# Point mutants of a nanobody designed against a DUF5615 protein

The target was a DUF5615 domain-containing protein from Alphaproteobacteria.

Target sequence: MRDPFLIDECLSPDLVALAHARGYDASHVVFRGLTGTADRDLLPIIRHEGFVFVTNNAKDFLKLYARENIHAGLVIIVPGGIPAEVQVRLFAAVLDEVEAMADLVNRIVEVFSDGSVEIRDWPME

Starting nanobody sequence, numbered sequentially along the chain: QLQLVESGGGLVQAGGSMRLSCAASRNIDVYFMGWHRQAPGKQRELVAKILFRIITYADSVKGRFTISRDNTKNTVYLQMNSLKVEDTAVYYCAAEDVSTGELYWGQGTQVTVSS

Folding the sequences together gives this model.
Amino acid sequence: MRDPFLIDECLSPDLVALAHARGYDASHVVFRGLTGTADRDLLPIIRHEGFVFVTNNAKDFLKLYARENIHAGLVIIVPGGIPAEVQVRLFAAVLDEVEAMADLVNRIVEVFSDGSVEIRDWPME
Amino acid sequence: QLQLVESGGGLVQAGGSMRLSCAASRNIDVYFMGWHRQAPGKQRELVAKILFRIITYADSVKGRFTISRDNTKNTVYLQMNSLKVEDTAVYYCAAEDVSTGELYWGQGTQVTVSS
């Protein structure tokens, strides 16, 4: 069973369309009426709904997720300021890597500008 | 095996309009669908491509050509308005796998714009 994705405000809504076309449930911060919500105030909603959160803001969200006992997973699109087409290509690479996994519980998934994907435990301890 | 079949080409006078269609043999939801063209003696060039709300046009056709798709029919369209003699080419439908960049091509349809 695949957990739903929530796409961060600064990322293209086309990532939701891609996730849906690949058979995942997904939404976007704007579609959920959460525009302008502080990052720490998003966390209870993410936790309650069981979202895998997708962001390009590694600094803030790694810090927030370091304090979580259990989370459904965090996806980081490492390059910032990229066009929607590139975001879609990078997120497609993430979906290819995670497709065979049962879940992303307490893992982060990082995708880099060259399309490479790294998956690691977070928090590390 | 994705198969692409173009239709709608032919002869048209400059300033005229023409609509090309490309039927795909299976679901195209996750492909960049597009049109490329090759004029005699020239390299094949991108004309337009579309995935979701992401649309790209070559500068030479911007404002004159419109790409669209109907995923329920697995079909992509190119509406060509204000045609110029320079638009004369073989037009190829293409599908690009988003993850791998692999391209699938149709057989092409001739568009000839007469003065």
């Amino acid at each position: 069973m695949r957990d739903p994705f929530l796409i961060d405000e600064c990322l293209s809504p086309d990532l939701v369309a891609l996730a849906h076309a690949r058979g995942y449930d997904a939404s976007h911060v704007v579609f959920r009426g959460l525009t302008g919500t502080a990052d720490r105030d998003l966390l209870p909603i993410i936790r309650h709904e069981g979202f895998v959160f997708v962001t390009n803001n590694a600094k803030d969200f790694l810090k927030l997720y370091a304090r979580e006992n259990i989370h459904a997973g965090l996806v980081i699109i490492v390059p910032g300021g990229i066009p929607a087409e590139v975001q879609v290509r990078l997120f497609a690479a993430v979906l290819d890597e995670v497709e065979a996994m049962a879940d992303l519980v307490n893992r982060i998934v990082e995708v880099f500008s060259d399309g490479s994907v790294e998956i690691r435990d977070w928090p590390m301890e | 095996q994705l198969q692409l079949v173009e239709s709608g080409g032919g002869l048209v006078q400059a300033g005229g309009s023409m609509r090309l269609s490309c039927a795909a043999s299976r679901n195209i939801d996750v492909y960049f669908m597009g049109w490329h063209r090759q004029a005699p003696g020239k390299q094949r060039e991108l004309v337009a491509k579309i995935l979701f709300r992401i649309i790209t046009y070559a500068d030479s056709v911007k404002g004159r050509f419109t790409i669209s798709r109907d995923n329920t029919k697995n079909t992509v369209y190119l509406q060509m308005n204000s045609l110029k003699v320079e638009d004369t080419a073989v037009y190829y439908c293409a599908a690009e796998d988003v993850s791998t960049g692999e391209l699938y091509w149709g057989q092409g349809t001739q568009v000839t714009v007469s003065s």

All structures were predicted, and effects on binding were computed from them rather than measured.

(1) The first mutant carried Phe32Leu in CDR1, where the binder's aromatic ring had rested against target Glu85 and Arg89. Predicted affinity fell sharply, and the starting design remained the parent sequence. The mutant could not be placed reliably on the target. Leucine is also hydrophobic, so the loss suggested that the broad, flat shape of the ring mattered for covering these two long side chains.

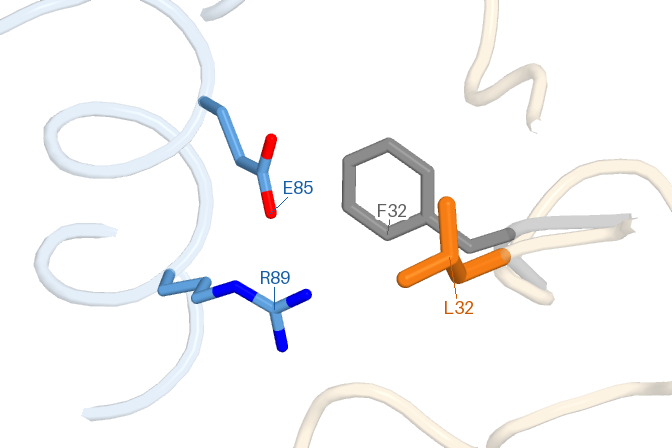
Phe32Leu overlaid on the parent pose beside target Glu85 and Arg89, with the old side chain gray, the new one orange and target residues blue. Each close-up shows one of several predicted models, with close polar atoms joined by dashes; the text follows the consensus of the predictions, so the two can differ.

(2) Ser99Gly removed the side chain of a CDR3 serine that had hydrogen-bonded to target Asp96. The mutation was predicted to diminish binding and was not kept. No dependable binding mode emerged. Loss of a hydroxyl suited to the target carboxylate was a plausible cause, although glycine might also have loosened the loop.

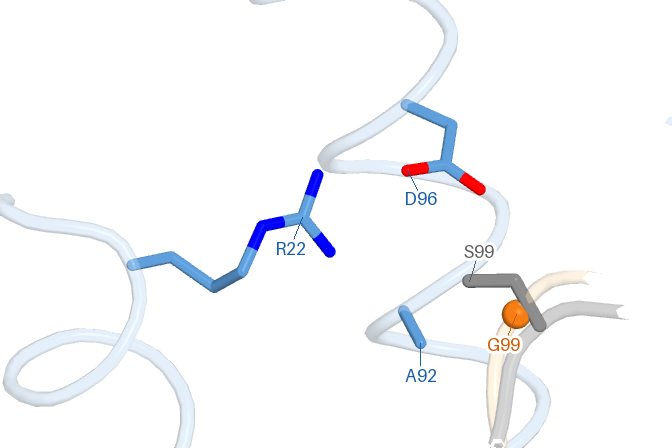
Ser99Gly with target Arg22, Ala92 and Asp96.

(3) In CDR2, Arg53Leu replaced an arginine that had formed a salt bridge with target Asp14. Predicted affinity was essentially unchanged, and the parent sequence was retained. Leu53 hydrogen-bonded to Asp14 through the backbone. Either the salt bridge had contributed little, as is common for exposed ion pairs, or the new bond made up for it.

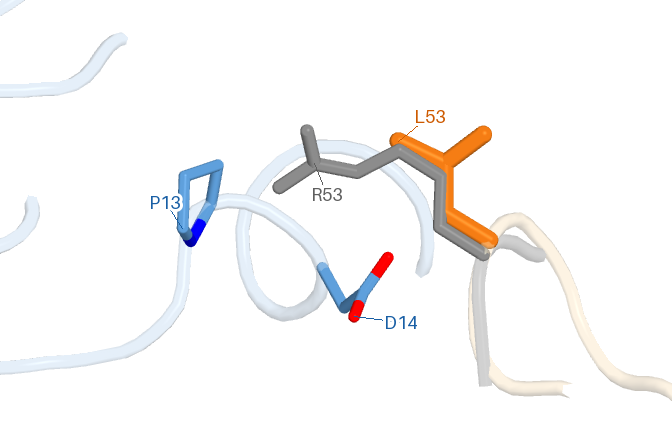
Arg53Leu with target Pro13 and Asp14.

(4) Phe52Arg altered the neighbouring CDR2 residue, which had lain against Asp14, Ala17, Leu18 and Ala21 along a target helix. This mutant was expected to be a much weaker binder and was set aside. Its position on the target was uncertain. Two alanines and a leucine make a nonpolar surface, which probably suited a phenyl ring but offered little compensation for stripping water from a charged group, even with Asp14 nearby.

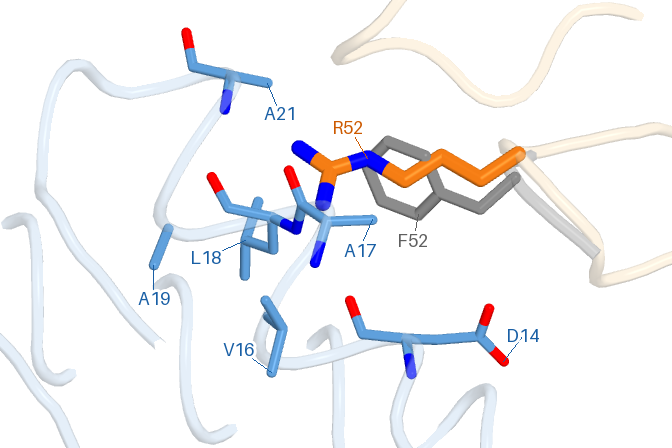
Phe52Arg overlaid on the parent pose, with target residues including Asp14, Ala17, Leu18 and Ala21.

(5) Val30Ala shortened a CDR1 side chain that had been in contact with target Ala21. The mutant was inferior by the score, so valine stayed. The modelled complex was too uncertain for contacts to be assigned, but removing two methyl groups presumably cost a small area of hydrophobic packing.

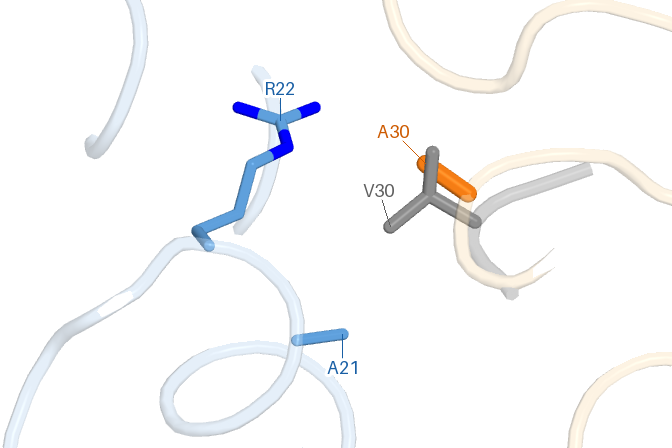
Val30Ala overlaid on the parent pose, with target Ala21 and Arg22.

(6) Thr56Lys placed a positive charge at a CDR2 position that had only grazed target Glu85. Binding was predicted to stay about the same, and the mutation was not adopted. The lysine likewise only brushed Glu85 and formed no salt bridge. The position seemed too peripheral for a complementary charge to be of use.

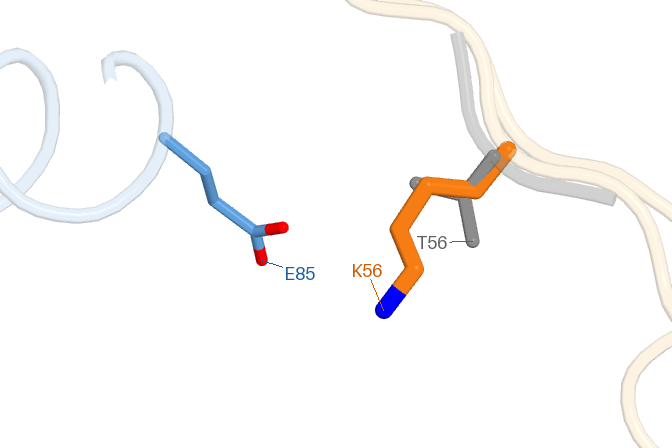
Thr56Lys with target Glu85.

(7) Arg53Ser exchanged the CDR2 arginine paired with target Asp14 for a small polar residue. Predicted affinity rose markedly, and this mutant became the parent sequence. Ser53 hydrogen-bonded to Asp14 through both its side chain and the backbone. Because leucine had made a backbone bond without benefit, the gain seemed to come from serine's hydroxyl, its small size or both.

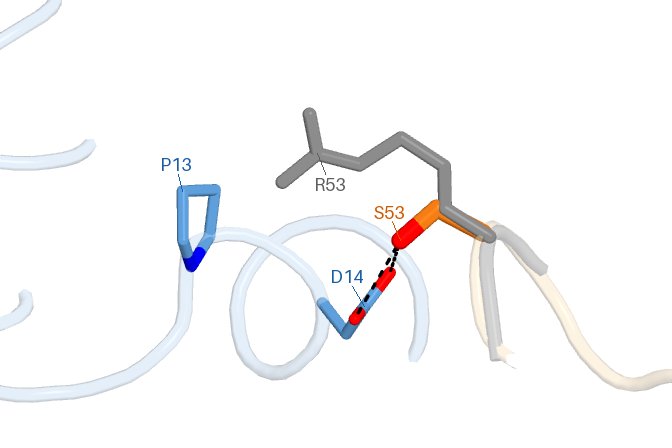
Arg53Ser with target Pro13 and Asp14.

(8) Ser53Lys put a long, positive side chain in place of the serine that had hydrogen-bonded to target Asp14. It was predicted to diminish binding greatly, and serine was retained. No reliable arrangement of the complex was obtained. Lysine, arginine and leucine had now all fared worse than serine, suggesting that bulk was poorly accommodated here even when the charge complemented the target's.

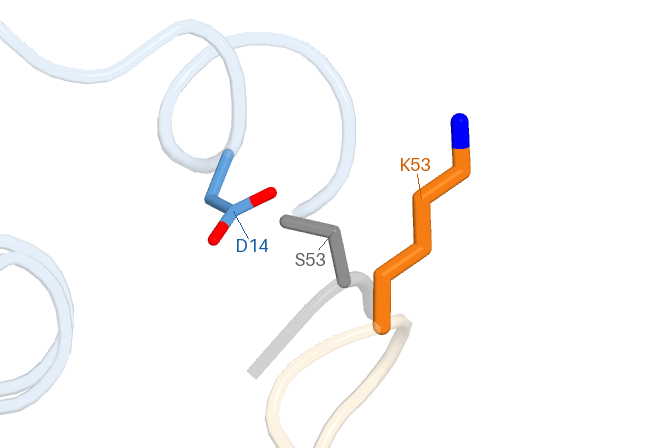
Ser53Lys with target Asp14.

(9) In CDR3, Glu96Asp removed one methylene group from the binder residue that had formed a salt bridge with target Arg89. The mutant was superior by the score and became the parent sequence, now Arg53Ser/Glu96Asp. Binder Asp96 kept the same salt bridge, so the contacts alone did not explain the gain. The shorter side chain may have positioned its carboxylate better or given up less freedom on pairing.

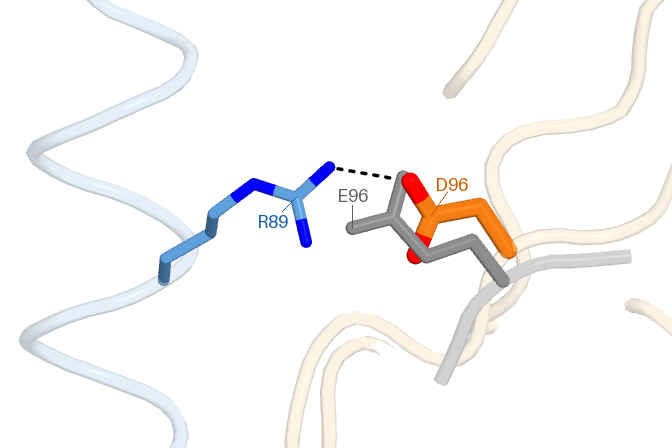
Glu96Asp in the binder, with target Arg89.

(10) Asp97Tyr introduced an aromatic ring at the next CDR3 position, where aspartate had made only glancing contact with target Arg89. The mutation was predicted to boost binding and was added to the parent sequence. Tyr97 itself merely skimmed target Arg89 and Asp96, but binder Val98 gained packing against target Val88 and Arg89, along with a backbone hydrogen bond to Arg89. The benefit therefore appeared to be indirect, perhaps through better seating of the loop. Removing a negative charge near target Asp96 could also have helped.

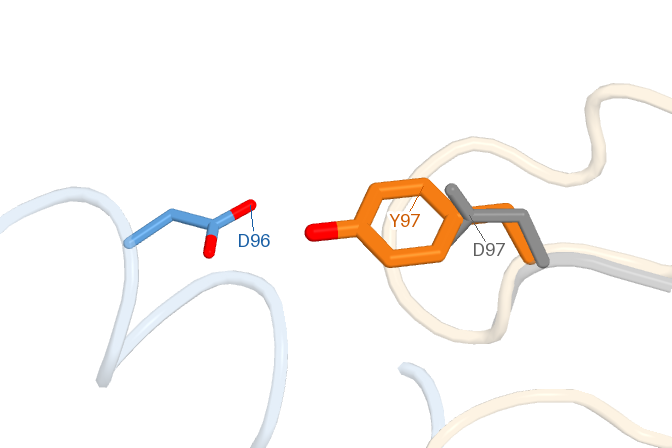
Asp97Tyr with target Asp96.

(11) Val98Asp changed the CDR3 valine that had nestled against target Val88, Arg89 and Ala92 and made the backbone bond to Arg89. Predicted affinity dropped steeply, leaving the parent sequence in place. The model gave no trustworthy orientation for this mutant. Although aspartate could in principle pair with Arg89, forcing a carboxylate against the nonpolar Val88 and Ala92 probably cost far more than that would return.

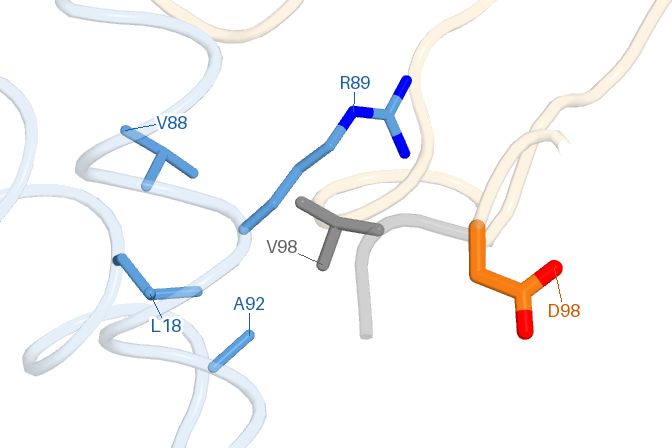
Val98Asp overlaid on the parent pose, with target Leu18, Val88, Arg89 and Ala92.

(12) Asp96Ser removed the binder carboxylate that had paired with target Arg89. The mutant was far inferior by the score and was discarded. Ser96 made no persistent contact with the target. Arg89 also lost its packing with binder Phe32 and its backbone bond with Val98, and it no longer lay near Lys49. The salt bridge thus appeared to hold the flexible target arginine where other binder residues could engage it.

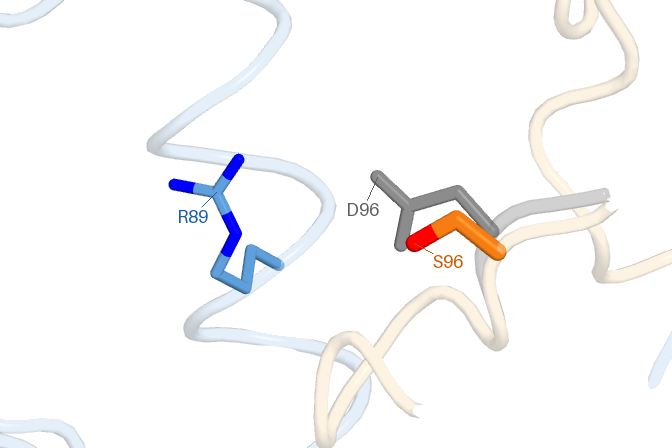
Asp96Ser in the binder, with target Arg89.

(13) Ser53Gly deleted the side chain of the CDR2 residue that had made both side-chain and backbone hydrogen bonds to target Asp14. The mutant was expected to bind about as well as the parent sequence, which was kept. Gly53 preserved the backbone bond, while binder Phe52 lost its contact with Asp14. Since the hydroxyl was dispensable, small size became the likelier explanation for serine's advantage, perhaps because it let the loop approach the helix without crowding.

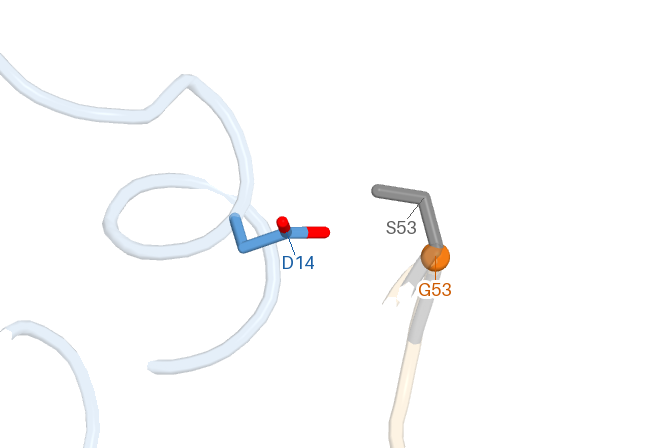
Ser53Gly with target Asp14.

(14) Tyr97Thr substituted a small, branched residue for the CDR3 tyrosine that had lightly touched target Arg89 and Asp96. Predicted affinity fell, and tyrosine was retained. Thr97 had no lasting target contact, binder Phe32 lost its packing against Arg89, and binder Val30 regained contact with target Ala21. As threonine is also neutral, the absence of charge could not fully account for the preference for tyrosine. The ring may have supported the surrounding interface, though its own contacts did not reveal how.

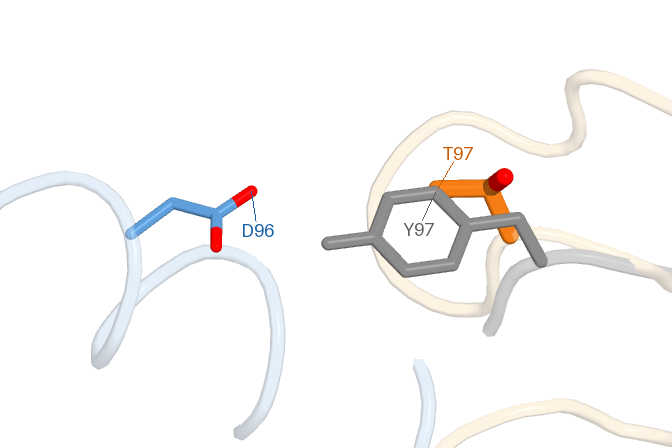
Tyr97Thr with target Asp96.

(15) Ile54Asn placed a polar amide in CDR2 where isoleucine had fitted among target Asp14, Ala84, Glu85 and Val88. This mutant was expected to be a far weaker binder and was not carried forward. Asn54 made a backbone hydrogen bond to Asp14 and still lay against Glu85, but the contacts with Ala84 and Val88 were gone. The added bond apparently could not replace hydrophobic packing between these two helical segments.

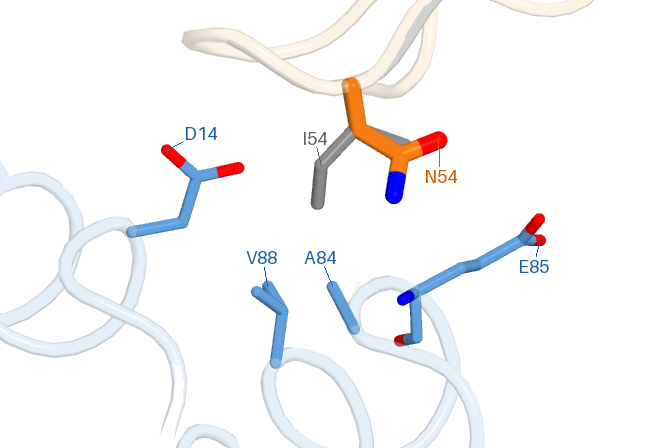
Ile54Asn with target Asp14, Ala84, Glu85 and Val88.

(16) Phe32His offered a smaller, polar ring in place of the CDR1 phenyl group that had covered target Glu85 and Arg89. It was predicted to diminish binding severely, so the parent sequence stood. His32 packed against Glu85 and hydrogen-bonded to it, but no longer engaged Arg89. Binder Val98 lost its packing with target Val88 and Arg89, while binder Leu51 came into contact with Val88. These shifts suggested that phenylalanine had also helped to keep CDR3 seated.

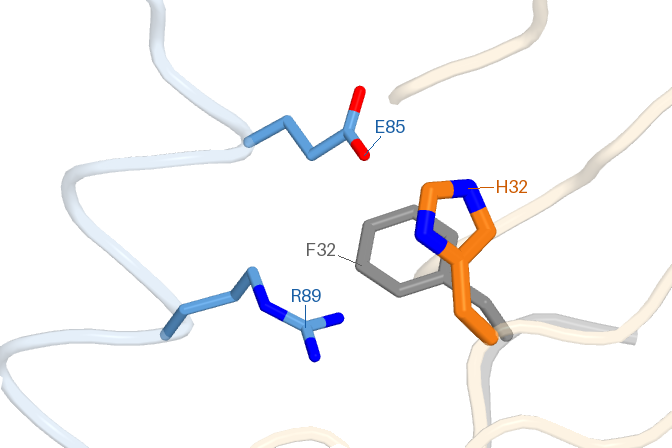
Phe32His with target Glu85 and Arg89.

(17) Phe32Lys replaced the same ring, lying across target Glu85 and Arg89, with a flexible, positively charged side chain. A large fall in predicted affinity followed, and the mutation was rejected. Lys32 formed a salt bridge with Glu85 but also sat close to the like charge of Arg89. Binder Leu51 gained contact with target Glu85 and Val88, and Phe52 with Val88, whereas Val98 again lost its packing against Val88 and Arg89. Repulsion and the missing ring probably outweighed the new ion pair.

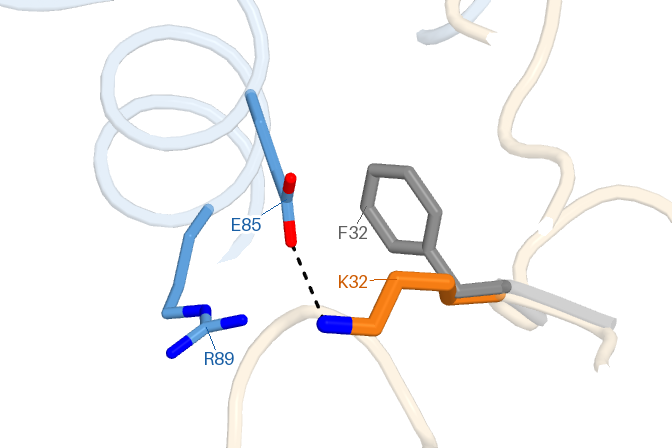
Phe32Lys with target Glu85 and Arg89.

(18) Phe32Asp set a short, negative side chain where phenylalanine had contacted target Glu85 and Arg89. By the score it was greatly inferior to the parent sequence, and it was not kept. No convincing complex was predicted. Aspartate lacked the ring's surface and was probably repelled by Glu85. Together with the leucine, histidine and lysine mutants, this suggested that the oppositely charged target pair was best covered by a large, flat, nonpolar group.

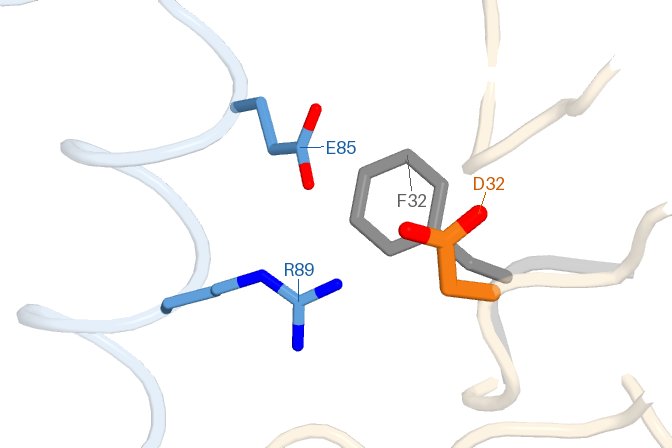
Phe32Asp overlaid on the parent pose, with target Glu85 and Arg89.

The best design in the series was Arg53Ser/Glu96Asp/Asp97Tyr. It was expected to be a much stronger binder than the starting nanobody, and its interface was modelled with confidence.

Final sequence: QLQLVESGGGLVQAGGSMRLSCAASRNIDVYFMGWHRQAPGKQRELVAKILFSIITYADSVKGRFTISRDNTKNTVYLQMNSLKVEDTAVYYCAADYVSTGELYWGQGTQVTVSS

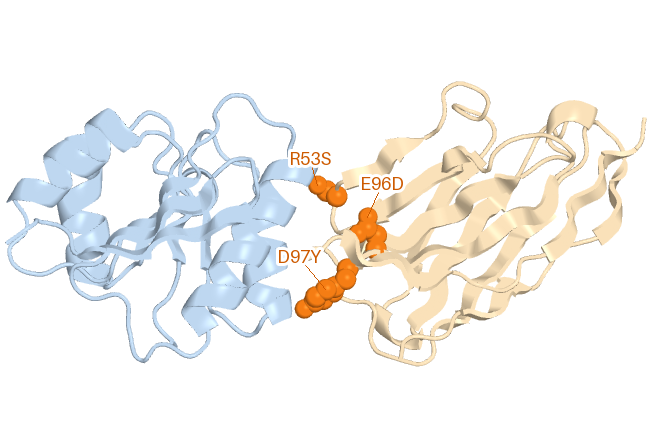
The whole final complex, with the target pale blue, the binder pale orange and the side chains that differ from the start shown as orange spheres.

Overall, the predictions favored a binder that met this helical site with well-fitted nonpolar side chains. These were a phenyl ring at binder position 32 across target Glu85 and Arg89, another at 52 over Ala17, Leu18 and Ala21, and branched aliphatic residues at 54 and 98 around target Val88. Val30, which rested against target Arg22 in the final model, appeared to make a smaller contribution.

Among polar contacts, the predictions favored a carboxylate at binder position 96, preferably aspartate, to pair with target Arg89, and a serine at 99 to hydrogen-bond with target Asp96. Position 53, beside target Asp14, was best kept small, with serine and glycine about equal. Tyrosine was preferred at 97, probably for an indirect effect on its neighbours. The changes to avoid were bulk at 53, loss of the acid at 96, smaller side chains at 30, 32, 97 and 99, and polar or charged replacements at 32, 52, 54 and 98, even where a nearby target charge seemed to offer a partner.